# Substitutions in a minibinder against glutamyl-tRNA amidotransferase

The target was glutamyl-tRNA amidotransferase from Burkholderiaceae.

Target sequence: MTTIQARVKRKQMRRDMQPQAHIHDSYRPRGRNAGASRCPDCGAIYDGGRWTWRVSAEQMHQLQCPACKRIHEQAPAGEITFDGDYLLDRKDEVLALLHHQADGESKEHPLERIMDIQQNPEHIVVQTTGPHLVRRLGAAMLHAHQGTLEISYRDNEGLLRAHWARSSVK

Starting binder sequence: GGYEELEKLDPKLLELIVDLMDEYADAADKIPGKMPGTLTIHFNDSTYIVDIEYDSNTGEFDVKVTEQ

Structure prediction before any mutation:
Amino acid sequence: MTTIQARVKRKQMRRDMQPQAHIHDSYRPRGRNAGASRCPDCGAIYDGGRWTWRVSAEQMHQLQCPACKRIHEQAPAGEITFDGDYLLDRKDEVLALLHHQADGESKEHPLERIMDIQQNPEHIVVQTTGPHLVRRLGAAMLHAHQGTLEISYRDNEGLLRAHWARSSVK
Amino acid sequence: GGYEELEKLDPKLLELIVDLMDEYADAADKIPGKMPGTLTIHFNDSTYIVDIEYDSNTGEFDVKVTEQ
Repeated sequence: MTTIQARVKRKQMRRDMQPQAHIHDSYRPRGRNAGASRCPDCGAIYDGGRWTWRVSAEQMHQLQCPACKRIHEQAPAGEITFDGDYLLDRKDEVLALLHHQADGESKEHPLERIMDIQQNPEHIVVQTTGPHLVRRLGAAMLHAHQGTLEISYRDNEGLLRAHWARSSVK
Repeated sequence: GGYEELEKLDPKLLELIVDLMDEYADAADKIPGKMPGTLTIHFNDSTYIVDIEYDSNTGEFDVKVTEQ
């Protein structure tokens, strides 16, 4: 059993945190940019190695963005499950939280979207087009509703999985 | 120890933990004070328990990562 303990300033952590390419994400464009492209499905613009919601009347090459491609192929990059009888009388509040968080993430990161929500009385499954949204939804639920959060990652999989759970008996 | 203790972890695990810490701090910034949380990460063939305590007043984390 190995234990690491650290006291970390958030500002230093953010300065050291650099965007890193997902080496195993086959849905990201490869090679050199040939100029700006627009997704024909959602309108996001790929320019300078980034997808954004910038607005342009310019005619551009068409390139389906990774998020729309995953939606069409039903191939999520992330999945988070919310379980427990705690949800029986809080479902609407939880769904509102999930949509609010997803809207905020997608506004800044067009490739991070909810692509599907399946629900039963004690069970919600959310599939996403990006792994960061899974982490954001998990953190938001843990903060707002406590419970337990488990996250699973494997190098050879293109899917980040998380599971949140809470029973009404504390 | 500081951030350099976390750099002993696998780089992909560290990225996941740092992303989760930052997301947790964003969610916690609405409430002044310390905000503890515990999560389990199944990373490949290993399991890690990550205990996070974020203090929104100081902007500091106390983090404990235990390999099972």

All structures and binding effects described here were predicted by computation, and none was measured.

## 1. A25D/N44Y

A25D/N44Y was predicted to impair binding severely relative to the starting design, which remained the baseline. Binder loop residue N44 had hydrogen-bonded to target R154 and D155, whereas tyrosine engaged only target Y153. In helix 2, D25 gained a salt bridge to target R10, but binder D22 lost its own, and binder K12 lost its bridge to target D155. The missing polar contacts plausibly mattered, although neither substitution was tested alone.

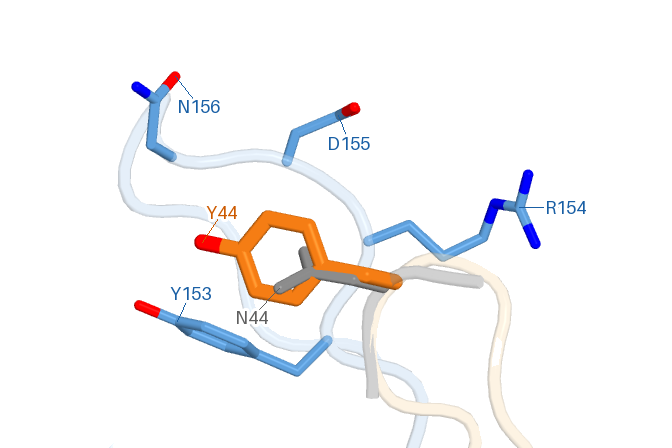
N44Y beside target Y153, R154 and D155, with the old side chain gray, the new one orange and target residues blue. Throughout, dashed lines are the polar contacts of just the one model drawn; only those that persist from model to model count as bonds in the text.

## 2. L16I/L39I

L16I/L39I was a better predicted binder and became the baseline. In binder strand 1, I39 kept the contact with target L149 and also reached L142 and I151. In helix 2, position 16 exchanged target R135 and I151 for Y153. Both substitutions preserved hydrophobicity while moving the side-chain branch point, which suggested a better fit of shape to this largely nonpolar surface.

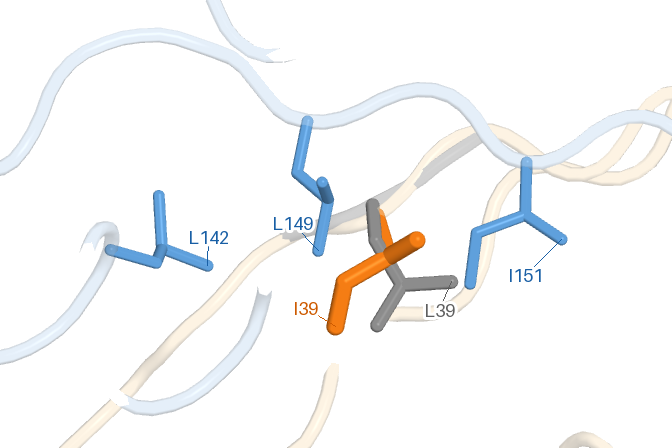
L39I with target L142, L149 and I151.

## 3. L6K/D22P

L6K/D22P was predicted to destabilize the complex and was not kept. Lysine in binder helix 1 gave up the leucine's contact with target A6. P22 lay against target M13 and R15 but could not replace the aspartate's salt bridges to R10 and R14. Proline also lacks a backbone amide hydrogen and may have strained helix 2, so either substitution could have contributed.

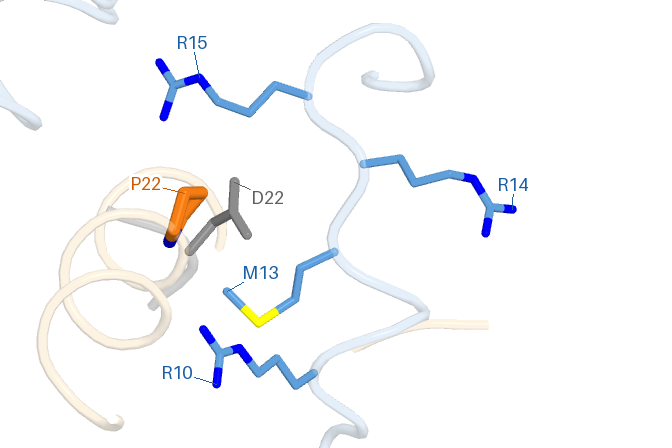
D22P with target R10, M13, R14 and R15.

## 4. M21L/D22E

The helix 2 candidate M21L/D22E was expected to be a weaker binder, and the baseline stood. Both new side chains still touched target M13. Binder E22 kept the salt bridge to target R10 but not the one to R14, and binder Y3 lost contact with target D16. These modest changes did not reveal which of the conservative substitutions carried the cost.

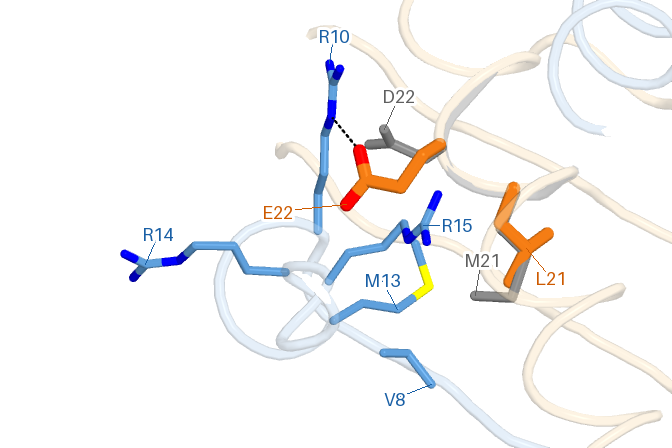
M21L and D22E near target R10, M13 and R14.

## 5. G2N/K64T

G2N/K64T left predicted binding essentially unchanged and was not adopted. In the binder's N-terminal loop, N2 touched target A6 and hydrogen-bonded to the backbone of R7, while binder G1 lost its bond to that residue. In strand 3, the shorter T64 reached target Q5 but no longer T3. The gains and losses may have offset each other.

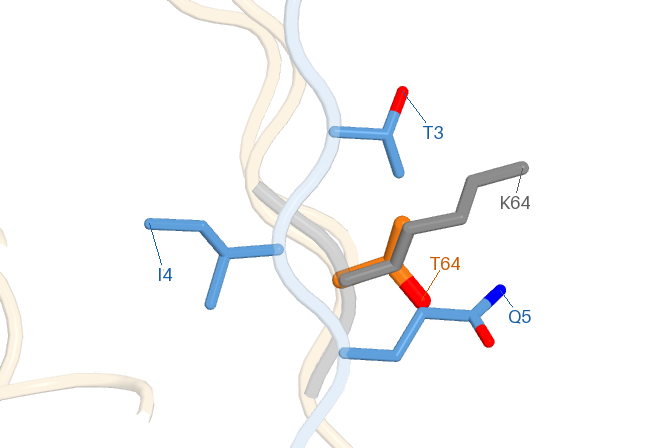
K64T beside target T3, I4 and Q5.

## 6. L20F/D22E/T66R

L20F/D22E/T66R was predicted to improve binding, and all three substitutions were carried forward. In binder helix 2, F20 retained target R135 and I151 and extended to A139 and L149, consistent with a larger ring filling a hydrophobic patch. E22 preserved the salt bridges to target R10 and R14, and R66 in strand 3 settled against target T3. Since D22E had also appeared in a poorer candidate, the phenylalanine seemed a likelier contributor, though its effect was not isolated.

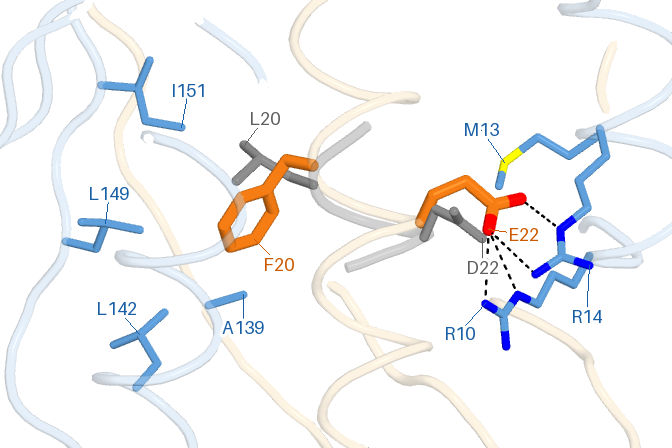
L20F and D22E with target R10, R14, A139, L149 and I151.

## 7. E5K/K64R

With E5K/K64R, the complex was predicted to be about as stable as the baseline, which was retained. K5 in binder helix 1 rested on target A6, and R64 in strand 3 kept its positive charge while adding target Q5 to its contact with T3. Binder E23 gained a hydrogen bond to target H132, but binder G1 lost its bond to target R7. The extra contacts brought no evident net benefit.

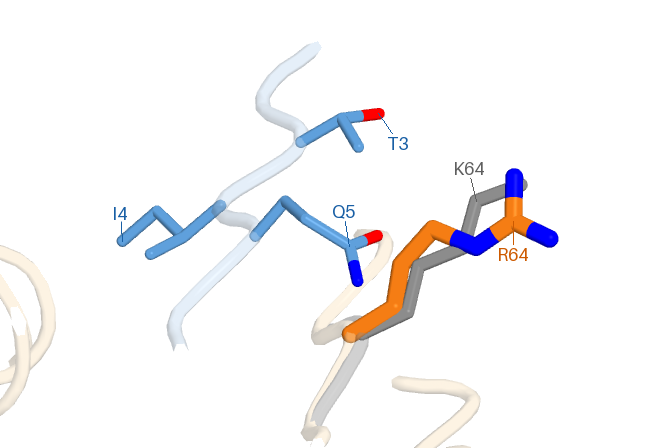
K64R beside target T3, I4 and Q5.

## 8. F20L/M21L/M35E

F20L/M21L/M35E was a poorer predicted binder and was set aside. Restoring leucine at binder position 20 removed the contacts with target A139 and L149, while L21 stayed against target M13. In strand 1, E35 largely lost the methionine's contact with target H143. The outcome fitted a preference for a large side chain at position 20, but M35E could have contributed, as could M21L, which had now occurred in two unfavorable candidates.

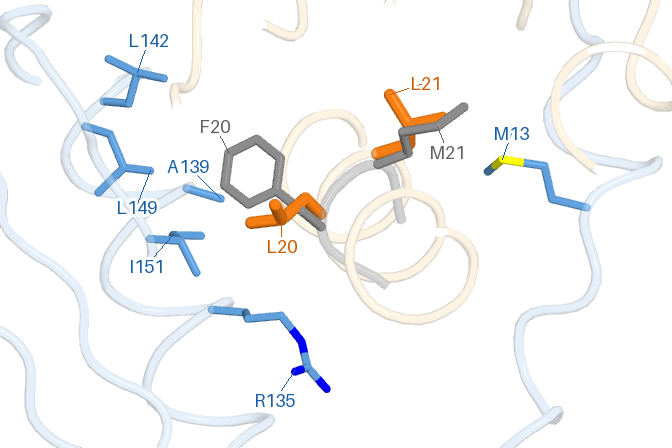
F20L and M21L with target M13, R135, A139, L149 and I151.

## 9. Y3F/E22V/M35R

Y3F/E22V/M35R was expected to bind about as well as the baseline and was not kept. F3 in binder helix 1 stayed on target V8 and traded M17 for M13 and D16. V22 gave up the salt bridges to target R10 and R14, whereas R35 added a hydrogen bond to target H143. Either the acid at position 22 was dispensable or the other substitutions compensated for its removal.

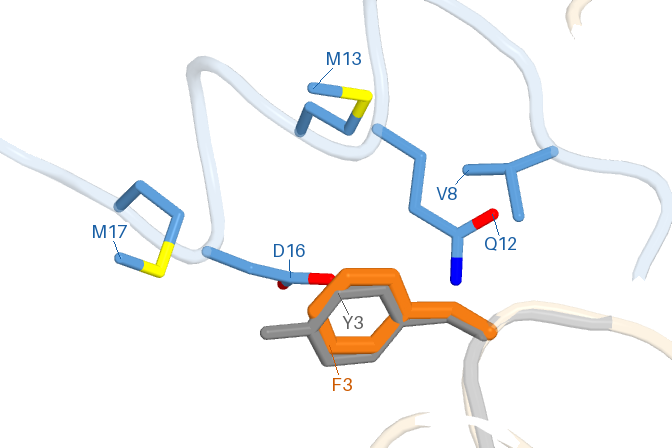
Y3F among target V8, M13, D16 and M17.

## 10. Y54E/G59Q/V63I

Y54E/G59Q/V63I had little effect on predicted binding, so the baseline stayed. In binder strand 2, E54 lost the tyrosine's hydrogen bond and packing with target R10. In strand 3, Q59 and I63 maintained their backbone bonds to target R10 and A6, respectively, and the larger I63 also reached target V8. Strand pairing uses main-chain atoms, which may explain why it survived the new side chains.

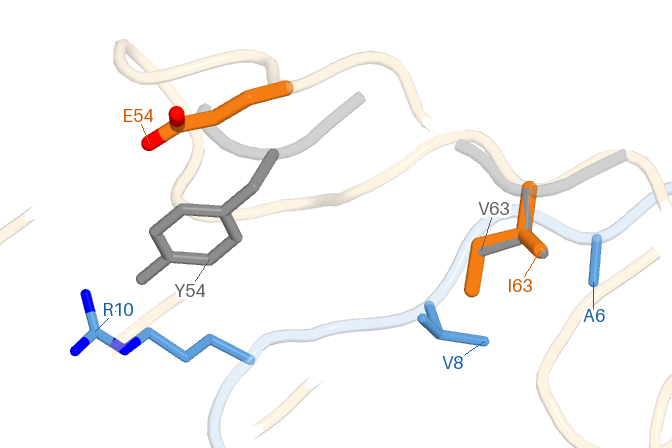
Y54E and V63I with target A6, V8 and R10.

## 11. E23S/G37V

E23S/G37V was predicted to stabilize the complex and became the baseline. Serine in binder helix 2 removed a negative charge close to target E105 while staying in contact with R136. In strand 1, valine placed a nonpolar side chain on target L142, where glycine had made no lasting contact. Binder F20 also shifted from target R135 and I151 to L142. Relief of charge repulsion and added hydrophobic burial were both plausible causes and could not be separated.

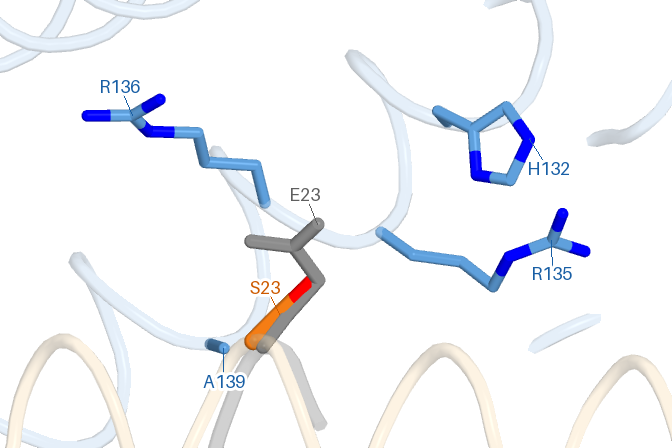
E23S with target H132, R135, R136 and A139.

## 12. L9V/D62E

L9V/D62E was a comparable predicted binder and was not carried forward. The shorter valine at binder loop position 9 only grazed target I4, on which leucine had rested. In strand 3, E62 preserved the salt bridge to target R7 and added packing against it, possibly balancing that loss.

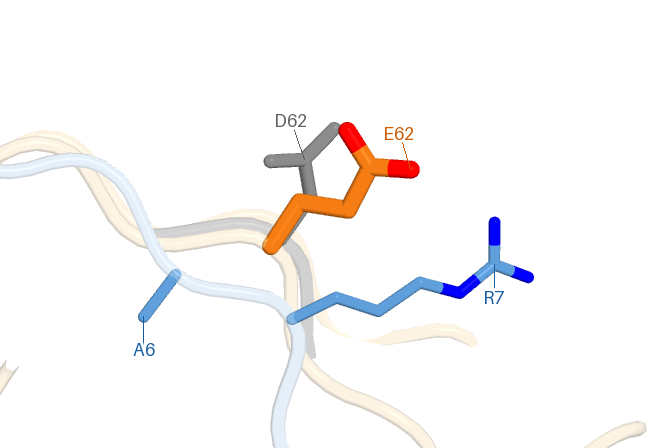
D62E beside target A6 and R7.

## 13. G2N/A27Q/M35H

G2N/A27Q/M35H was predicted neither to improve nor to impair binding, and the baseline was retained. Q27 in binder helix 2 hydrogen-bonded to target Q101 and lay against A140 and H143. Binder H35 hydrogen-bonded to target H143, while binder N2 remained peripheral and Y54 lost its hydrogen bond to target R10. New polar bonds replace bonds to water, which may have limited their value here.

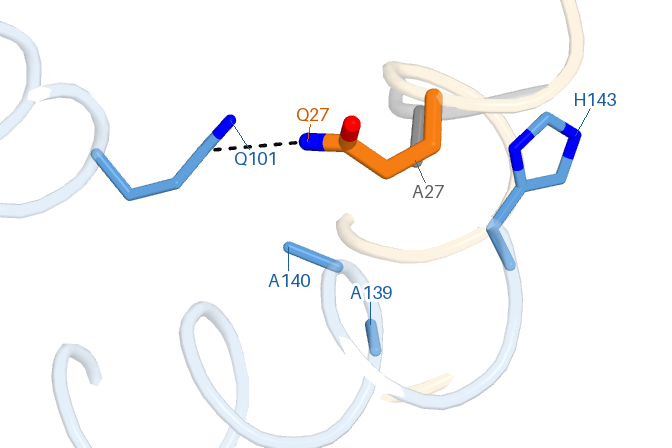
A27Q with target Q101, A140 and H143.

## 14. Y24F/D29L

Y24F/D29L, both in helix 2, made no appreciable difference to predicted stability and was not adopted. Binder F24 touched target A139 and H143 just as tyrosine had, suggesting that the ring sufficed without its hydroxyl. L29 lost the salt bridge to target R10, perhaps cheaply because other binder acids also paired with that arginine.

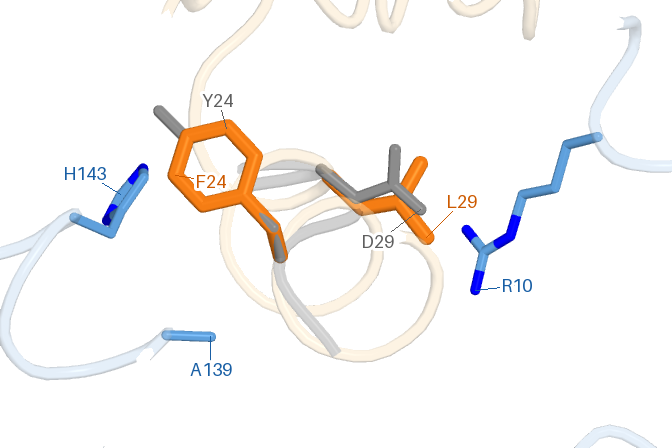
Y24F and D29L with target R10, A139 and H143.

## 15. F20V/I41L

F20V/I41L was expected to be a weaker binder and was dropped. Binder F20 had covered target A139, L142 and L149, whereas the small valine reached only R135. In strand 1, L41 moved onto target I151, but binder I16 lost its contact there. As in candidate 8, a smaller residue at position 20 accompanied poorer predicted binding, supporting the inference that this patch needed bulk, although I41L might have shared the cost.

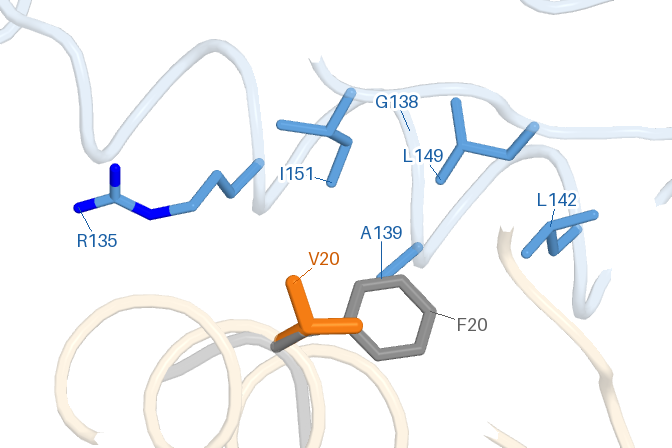
F20V with target R135, A139, L142 and L149.

## 16. K64Y/R66Q

The strand 3 candidate K64Y/R66Q roughly matched the baseline in predicted binding and did not replace it. Binder Y64 lay across target T3 and Q5, as lysine had. Q66 made only glancing contact with the target's N-terminus, while neighboring binder E67 gained packing against target M1 and hydrogen bonds to T2. This end of the strand appeared tolerant of varied side chains.

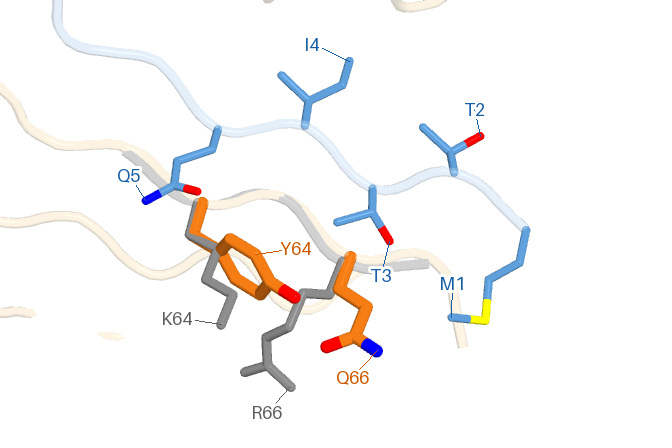
K64Y and R66Q along target M1, T2, T3, I4 and Q5.

## 17. L9F/A27G

L9F/A27G was expected to be neither a stronger nor a weaker binder and was not kept. In the binder loop, F9 contacted target I4 like the leucine before it, so the added bulk found no new partner. G27 in helix 2 lost most of the alanine's contact with target H143. Binder Y24 gained a backbone hydrogen bond to that histidine, a possible compensation, but moved off target A139.

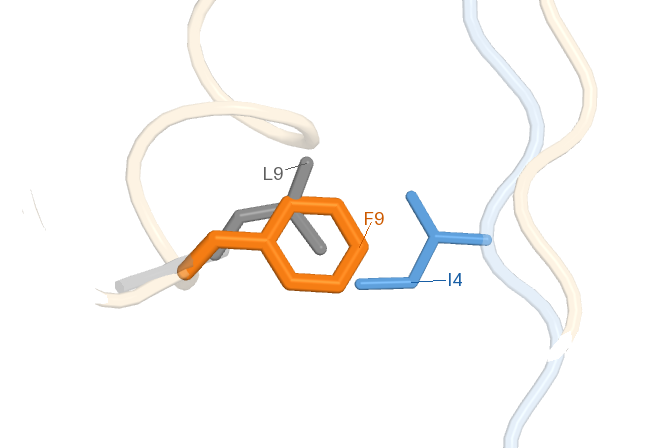
L9F beside target I4.

## 18. K12M/D29R

K12M/D29R, both in helix 2, left the predicted stability of the complex about the same, and the baseline stood. Binder M12 rested on target Y153 as lysine had, suggesting that this contact did not require a charge. R29 lost the salt bridge to target R10 and found no consistent partner. Together with candidate 14, this implied that the acid at position 29 contributed little.

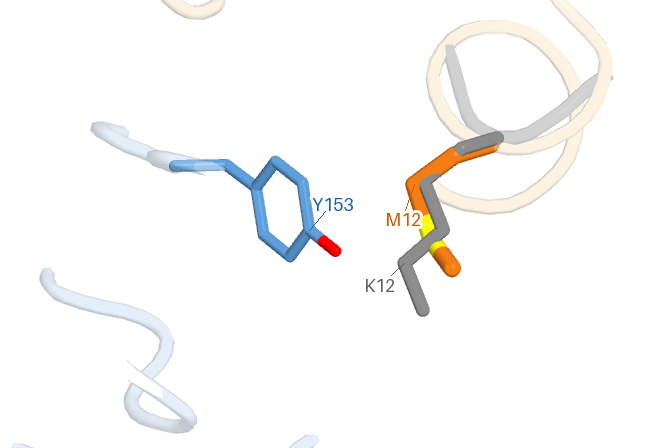
K12M beside target Y153.

## Final design and target preferences

The best design was candidate 11, which carried L16I/L20F/D22E/E23S/G37V/L39I/T66R and was expected to be a much stronger binder than the starting design.

Final binder sequence: GGYEELEKLDPKLLEIIVDFMESYADAADKIPGKMPVTITIHFNDSTYIVDIEYDSNTGEFDVKVREQ

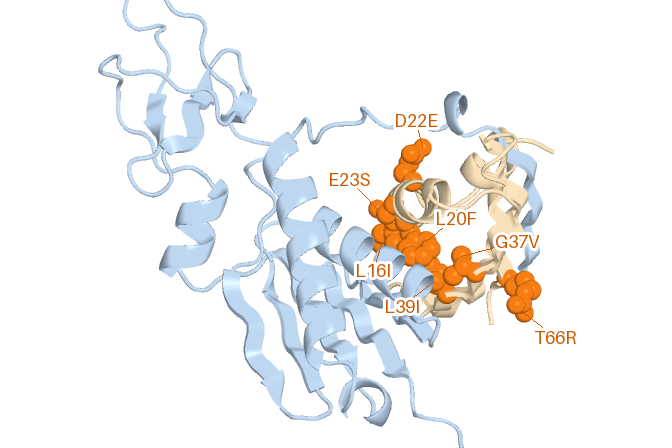
The final complex, with the target pale blue, the binder pale orange and side chains that differ from the start shown as orange spheres.

The predictions favored a binder anchored by backbone pairing, with strand 3 running along target T2 to R10 and strand 1 and its following loop along target L149 to Y153. They also favored hydrophobic coverage of target A139, L142, L149, I151 and Y153, supplied by a large aromatic at binder position 20 and branched aliphatic residues at 16, 37 and 39. A small neutral residue at binder position 23 appeared to suit the vicinity of target E105. Polar contacts completed the interface: binder D19 paired with target R135, binder N44 and D45 with target D155 and R154, and helix 2 acids with target R10, although those at 22 and 29 seemed replaceable.

The predictions argued against shrinking binder F20, placing proline in helix 2, and introducing A25D/N44Y, with L6K and M21L also suspect. Variation at binder positions 9, 27 and 64 offered little. Because every candidate combined substitutions, these preferences for individual positions remained inferences.